# Side-chain preferences of a nanobody modelled against Cas2

The target, the CRISPR-associated endoribonuclease Cas2, has the sequence: MFIILVYDVGEKRVAKVLKICRKYLTWVQNSVLEGEISAANFKKLKLELKRVIDEDEDSVIFYILRTTKYSERQSMGIKKGGDELFI

The starting nanobody (VHH) has the sequence: EVQLVESGGRLVRTGGSLRLSCAASGFTREIIYEGWFRQAPGKEREVVAAIFWDRNFIWHADFVKGRFTISRDNAKNTVYLQMNSLKPEDTAVYYCAAAEDSDSIEVLESDFYWGQGTQVTVSS

The two are predicted to dock like this:
Amino acid sequence: MFIILVYDVGEKRVAKVLKICRKYLTWVQNSVLEGEISAANFKKLKLELKRVIDEDEDSVIFYILRTTKYSERQSMGIKKGGDELFI
Amino acid sequence: EVQLVESGGRLVRTGGSLRLSCAASGFTREIIYEGWFRQAPGKEREVVAAIFWDRNFIWHADFVKGRFTISRDNAKNTVYLQMNSLKPEDTAVYYCAAAEDSDSIEVLESDFYWGQGTQVTVSS
């Protein structure tokens, strides 16, 4: 999937957030990154960011602009039953 | 009812210029995203340019940088795509899309409002 990540985070956390994001995505400009990412790596990215951001002060938005329609294991919102993990 | 109406697609020569318009109406919430996508025959749809209103940020794909410019006329509620130095590989159906503000931190392309598309053909 191709994503654009846009963030607005506090000064104390911005260096960590950027370092995390650059492991998966390409820096475009201040507070914006983009790139192709797998569903597995996208999940890892979200988990890493959650450990660093302050949910009351910080904002992170993911624009998911292209998805692989034939890979249900990697598609968002298509999981049935809710008990199998995307591998 | 939300509507997006594209116009301006036509046949142009290589090196030519073209301006696409997308008139928006019927939104009941704040628009946070407006963008242009294109789809060439046999290829996947791809994002061309976008305005991210929540960050006041304009984005262009690398394959169009320096040639295409997205802009907006707020008075007319219309988004434009100015296309210069057109190449045959720019031939595609061009779609405008928009997203309203929501509670989700994930803004999915599949949940956008979409126009019907306008054909751009660049002859060699």

The site is a largely hydrophobic sheet face that includes target I4, V6, V32, I61, Y63 and L65. The nanobody's CDR2 covers much of it, while CDR3 pairs with the backbone of target F62 and I64 and reaches the helical residues F42 and K46.

Numbering is sequential along each chain and follows no antibody scheme. Edited residues always belong to the binder, and the baseline is the best design so far. All structures and outcomes here are predictions, with no experimental affinity measurements behind them.

## 1. I32F/E109L

I32 in CDR1 grazes target Y63, while E109 in CDR3 lies against target L65 and hydrogen-bonds to the backbone on either side of it. The calculation strongly disfavors this variant. It yields no reliable pose, so contacts cannot explain the loss.

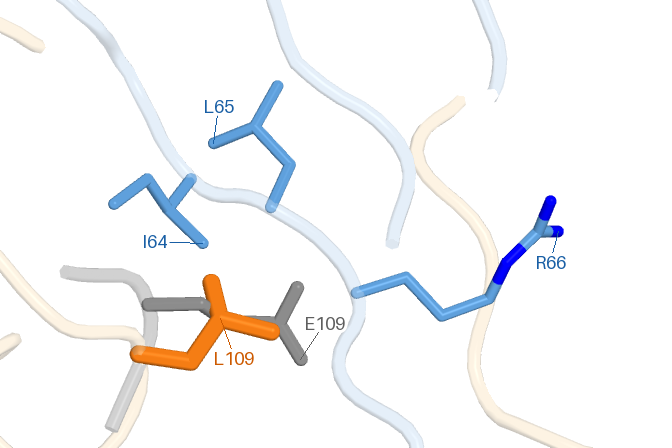
E109L overlaid on the baseline pose, with the old side chain gray, the new one orange and target I64, L65 and R66 blue. Throughout, dashed lines are the polar contacts of just the one model drawn; the text goes by what most predictions agree on, which may be fewer bonds.

## 2. F52I/R55Y

In CDR2, F52 rests on target I4 and Y63, and R55 contacts target V6, D8 and S59. The variant comes out behind in the prediction. Its placement is uncertain, but isoleucine may cover the sheet less well than a flat ring.

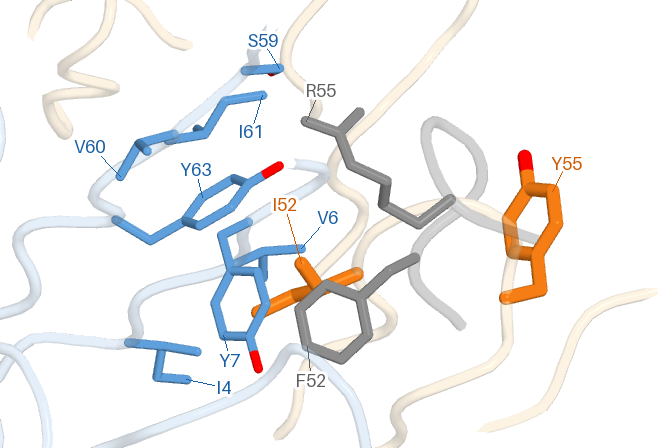
F52I/R55Y beside target I4, V6, S59 and Y63.

## 3. R55W/F112G

R55 hydrogen-bonds to target S59, and F112 in CDR3 covers target L65. Replacing both puts the variant far behind in the prediction, without a dependable pose. Glycine presumably leaves that leucine exposed, though the bulky tryptophan may also contribute.

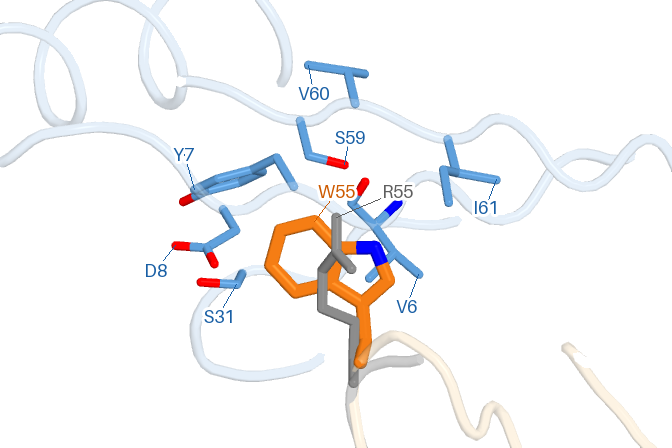
R55W overlaid on the baseline pose near target V6, D8 and S59.

## 4. W59N/E109S

W59 in CDR2 touches target F2 and I4 and hydrogen-bonds to target E34; E109 lies along target L65. This pair is disfavored by the calculation. No clear pose emerges, but both shorter side chains probably bury less surface.

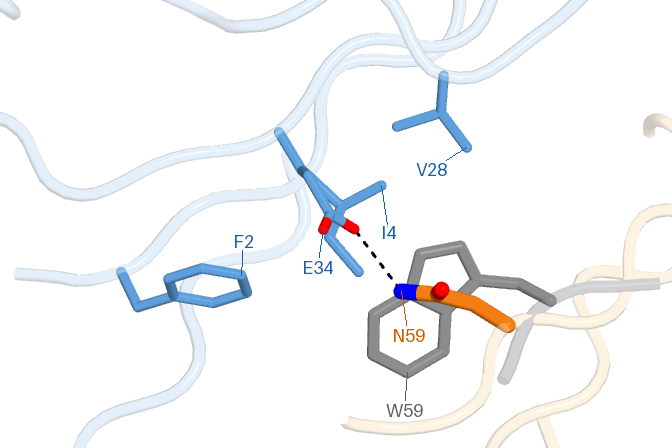
W59N among target F2, I4, V28 and E34.

## 5. F52T/R55P/E106D

F52 and R55 sit over target I4 and V6, respectively, while E106 in CDR3 packs against target F42, F62 and I64 and forms a salt bridge with target K46. The prediction places the variant behind and leaves its pose unresolved. Aspartate may lack the necessary reach, and the other edits may disturb CDR2.

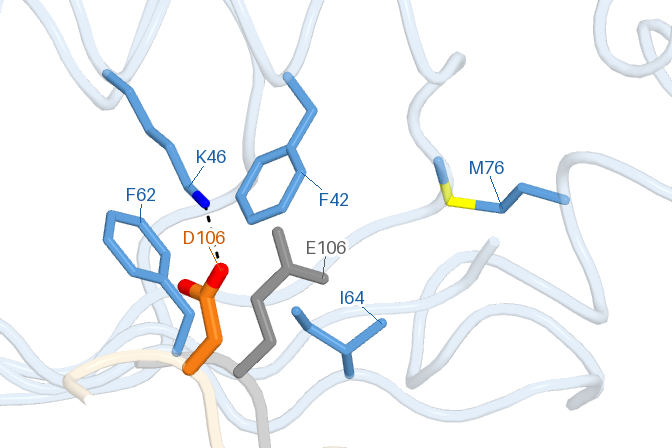
E106D near target F42, K46, F62 and I64.

## 6. Y33S/F57K/I105F

Each loop receives an edit: Y33 touches target Y63, F57 touches target Q29 and V32, and I105 pairs with target F62. The combination is strongly disfavored by the calculation and cannot be placed reliably. Lost packing at 33 and a charge beside target V32 are plausible costs.

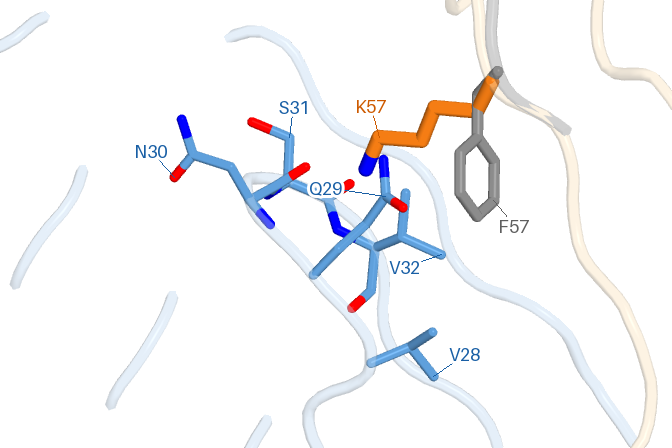
F57K overlaid on the baseline pose near target Q29 and V32.

## 7. Y33M/L108A

Y33 in CDR1 leans on target Y63, and L108 in CDR3 on target I64. The variant comes out ahead in the prediction and becomes the baseline. Both replacements keep their partners, although R55 loses its hydrogen bond to target S59 and E106 its packing with target F62. Flexible methionine may fit more easily, but the contacts do not explain the gain.

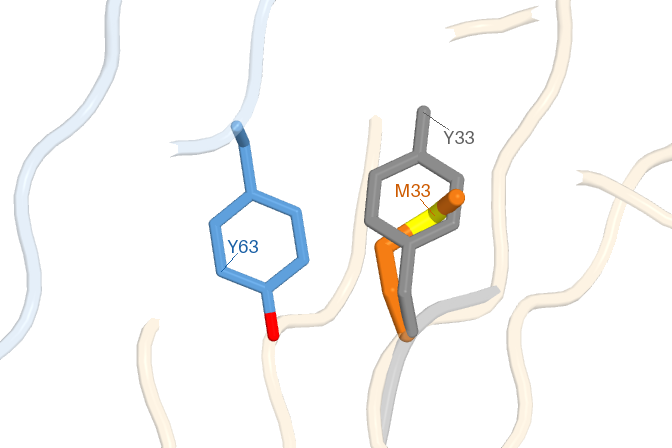
Y33M beside target Y63, with the old binder overlaid on the new pose.

## 8. D54L/A108Y

D54 in CDR2 hydrogen-bonds to target Y63, and A108 touches target I64. The calculation favors this variant, so both edits are carried forward. L54 now nestles among target V6, Y7, D8, S59 and I61, Y108 stays on target I64, and I32 gains a backbone hydrogen bond to target Y63. Exchanging a carboxylate, which is costly to bury, for broad packing probably helps, though neither edit is tested alone.

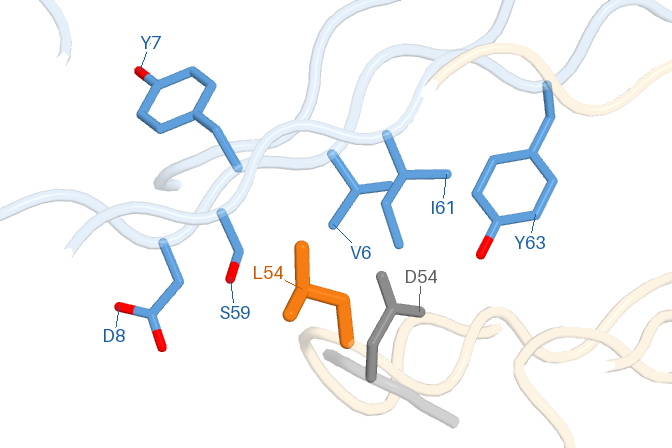
D54L among target V6, Y7, D8, S59, I61 and Y63.

## 9. I58T/W59Y

I58 in CDR2 has no persistent partner, whereas W59 contacts target F2, I4 and E34. Coming out ahead in the prediction, this variant replaces the baseline. The pose shifts: T58 brushes target Q29 and V32, and Y59 packs against target I4, V28 and V32 while retaining the hydrogen bond to target E34. The smaller ring may seat CDR2 better, even though binder D62 approaches the like charge of target E34.

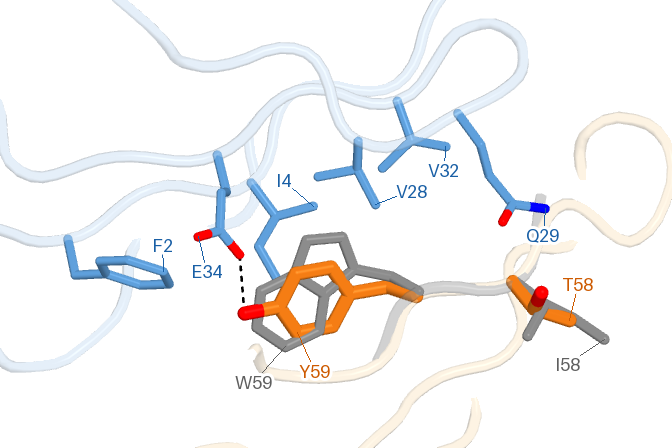
I58T/W59Y near target I4, V28, Q29, V32 and E34, with the old binder overlaid on the new pose.

## 10. F57I/I105N/V107I

F57 now touches target V6, N30, S31 and V32, while I105 and V107 pair with the target strand from F62 to I64. The variant is favored by the calculation, and all three edits are kept. N105 adds a hydrogen bond to the backbone of target V60, I107 preserves the pairing, and I57 touches only target V32. R55 trades a salt bridge with target D8 for a hydrogen bond to target S31, and E106 gains packing with target K46 and F62. A better anchored CDR3 is one plausible explanation.

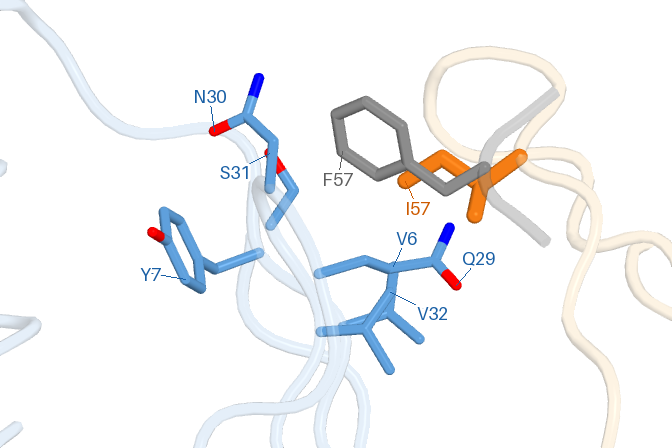
F57I near target V6, N30, S31 and V32.

## 11. F52E/E106K

F52 covers target I4, V6 and Y63, and E106 forms its salt bridge with target K46. In the prediction this variant falls far behind, with no trustworthy pose. The likely penalties are a charge on a hydrophobic patch and repulsion between two lysines.

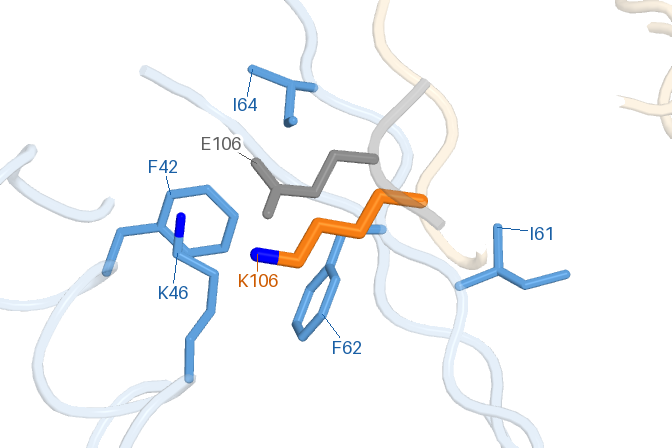
E106K overlaid on the baseline pose near target F42, K46 and F62.

## 12. I107A/E109F

I107 and E109 pair with the target strand, their side chains resting on target Y63 and L65, respectively. The calculation disfavors the variant. The pairing survives and F109 reaches target R66 and E72, but the hydrogen bond to the backbone of target R66 disappears. That loss, with alanine's smaller surface, may outweigh the added packing.

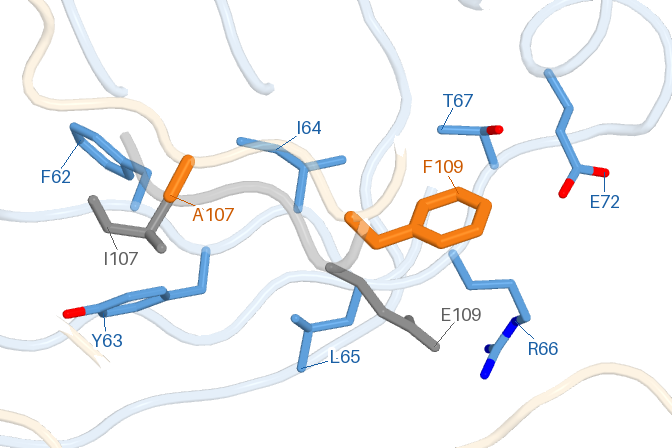
I107A/E109F along target F62 to R66 and near target E72.

## 13. M33V/Y59V

M33 contacts target Y63, while Y59 contacts target I4, V28 and E34. The two valines come out behind in the prediction. V33 keeps its partner, but V59 touches only target V32, and binder V47 and F112 leave target L65. Valine probably cannot replace tyrosine's reach or its hydrogen bond.

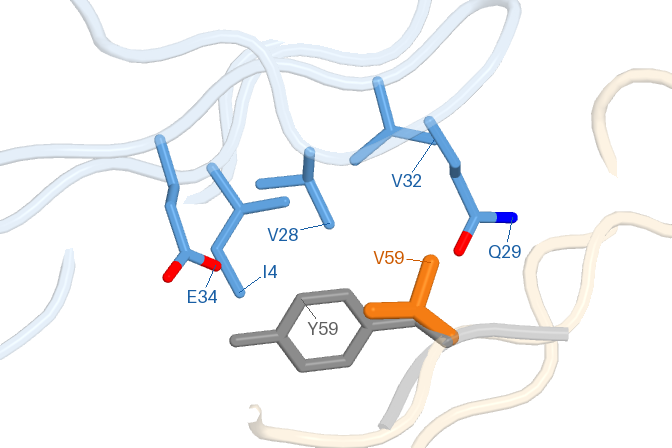
Y59V near target I4, V28, V32 and E34.

## 14. F52Y/F112H

F52 lies on target I4, V6 and Y63, and F112 on target L65. This variant is heavily disfavored by the calculation, and its pose is undetermined. Both rings remain aromatic, suggesting that added polarity or altered shape suits at least one patch poorly.

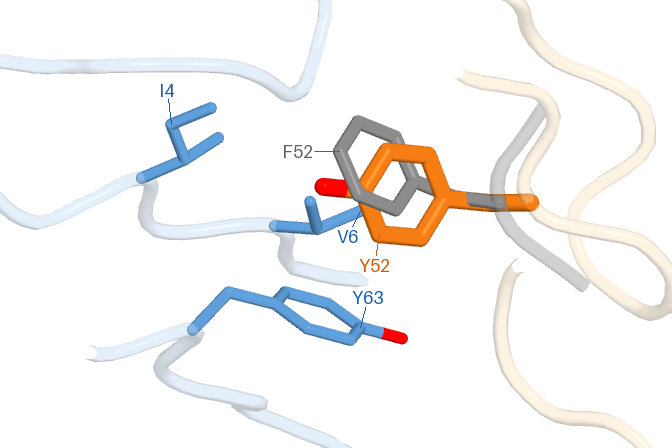
F52Y overlaid on the baseline pose beside target I4, V6 and Y63.

## 15. F52I/Y59W

F52 and Y59 share target I4, and Y59 also reaches target V28 and E34. The variant trails the baseline in the prediction. In a shifted pose, I52 loses target I4, while W59 keeps the hydrogen bond but exchanges target V28 for target F2. This is consistent with variants 2 and 9, which suggest that either edit could carry a cost.

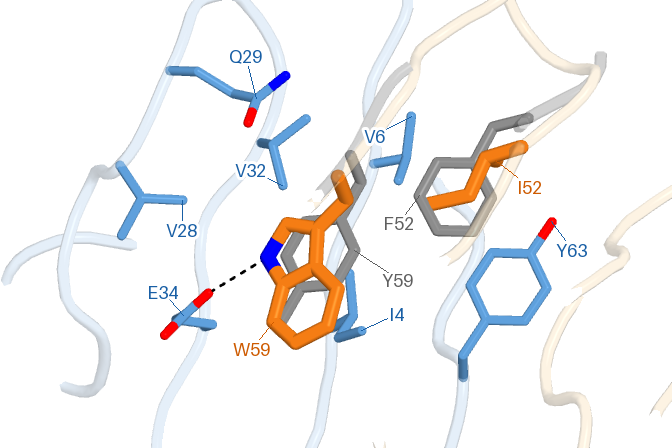
F52I/Y59W near target I4, V6, V28, E34 and Y63.

## 16. I57T/N105P

I57 touches target V32, and N105 hydrogen-bonds to the backbones of target V60 and F62. Together these edits are disfavored by the calculation. T57 keeps its contact, but P105 retains only the backbone bond to target F62, and binder W53 leaves target I61. Proline's inability to donate a hydrogen bond probably contributes.

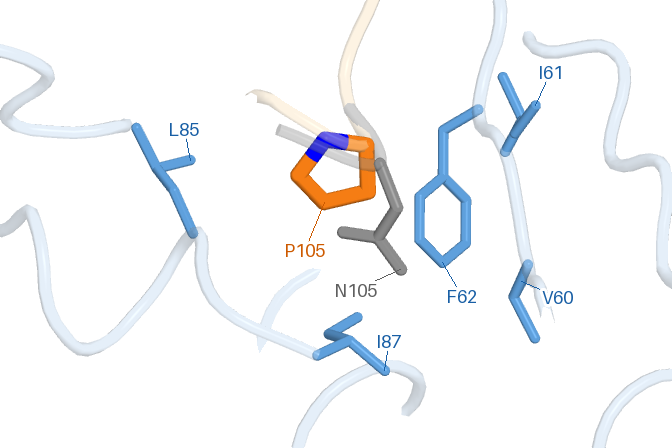
N105P beside target V60, I61 and F62.

## 17. F52Y/L54M

F52 and L54 occupy adjoining patches that meet at target V6. The prediction puts this variant far behind. Y52 loses target I4, M54 has no lasting contact, and binder I32, R55 and I57 also lose interactions. The added hydroxyl, shared with variant 14, may displace CDR2, and methionine may fill leucine's niche poorly.

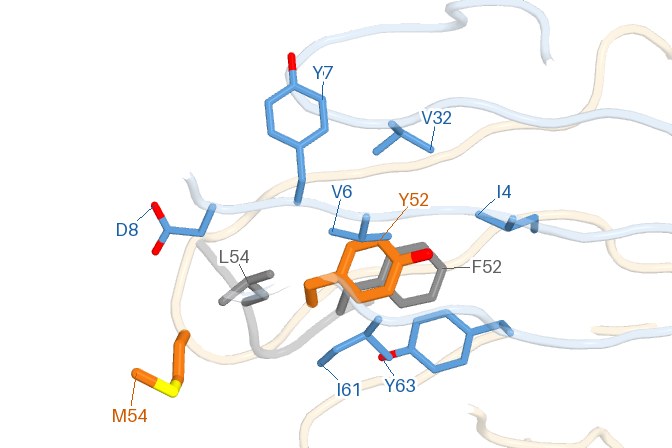
F52Y/L54M near target I4, V6, D8, I61 and Y63.

## 18. F52P/L54F

F52 spans target I4, V6 and Y63, and L54 spans target V6 to D8, S59 and I61. The variant comes out behind in the prediction. P52 misses target I4, F54 keeps only target V6 and D8, and R55 loses target D8 and S31. Shape therefore appears to matter alongside hydrophobicity.

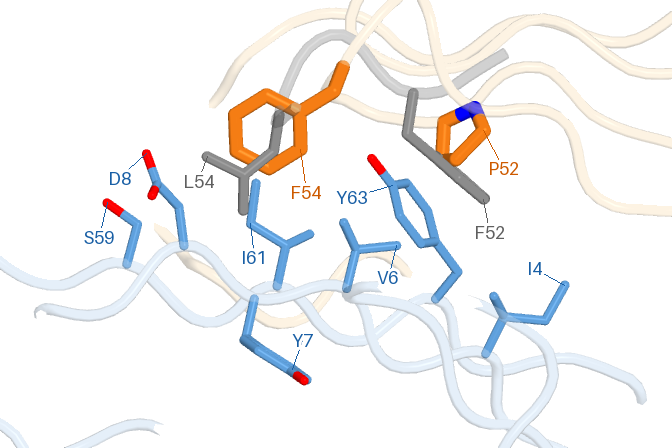
F52P/L54F near target I4, V6, D8, S59 and I61.

## 19. F52I/W53M/F112V

F52 contacts target I4, V6 and Y63, its neighbor W53 contacts target I61, and F112 contacts target L65. The calculation disfavors this variant by a wide margin. I52 retains only target V6, M53 and V112 make no stable contacts, and L54 loses target V6 and Y7. The smaller side chains probably cannot span the gaps that the rings filled.

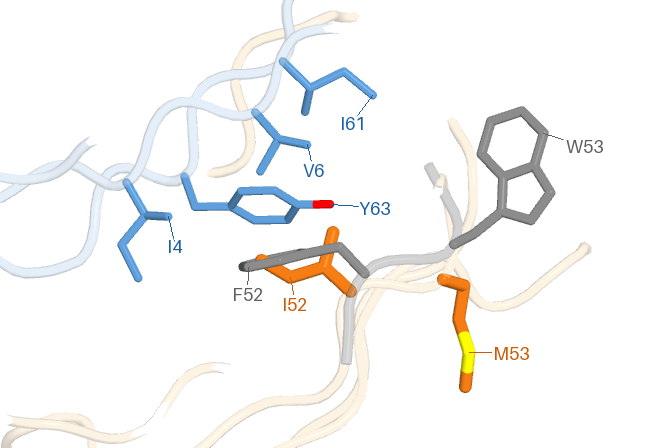
F52I/W53M near target I4, V6, I61 and Y63.

## The resulting design and the preferences of the site

Variant 10 is the best overall and comes out far ahead of the start in the prediction. It carries Y33M/D54L/F57I/I58T/W59Y/I105N/V107I/L108Y, and its interface is modelled with confidence.

Its sequence is: EVQLVESGGRLVRTGGSLRLSCAASGFTREIIMEGWFRQAPGKEREVVAAIFWLRNITYHADFVKGRFTISRDNAKNTVYLQMNSLKPEDTAVYYCAAAEDSDSNEIYESDFYWGQGTQVTVSS

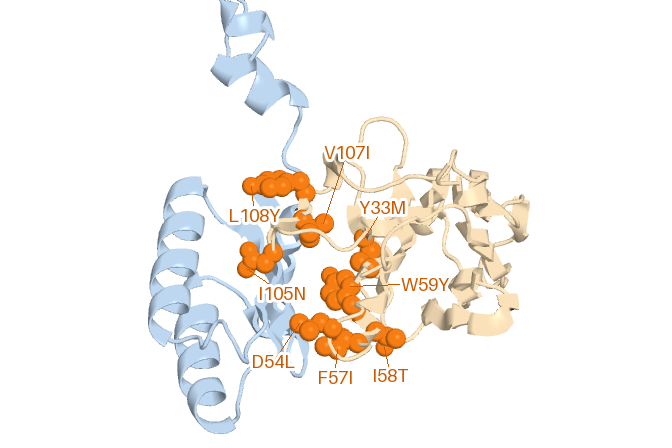
The final complex, with the target pale blue, the binder pale orange and side chains that differ from the start as orange spheres.

Because every variant combines edits, preferences at single positions remain inferences. On the sheet face, the predictions favor closely fitted hydrophobic groups: F52 over target I4, V6 and Y63, L54 between target V6 and I61, and support from binder M33, W53 and I57. At 59 they favor tyrosine, which both packs and hydrogen-bonds to target E34.

Along the strand edge, they favor backbone pairing through binder 105, 107 and 109, with asparagine bonding to target V60, isoleucine on target Y63 and glutamate reaching the backbone of target R66. They also favor keeping E106 opposite target K46 and F112 on target L65. Position 108 appears permissive, accepting both alanine and tyrosine.

The predictions argue against replacing binder F52, R55, E106, E109 or F112, since every variant that does so falls behind. They likewise discourage small side chains at 59, methionine or phenylalanine in place of L54, proline at 105, and new charges over the hydrophobic face.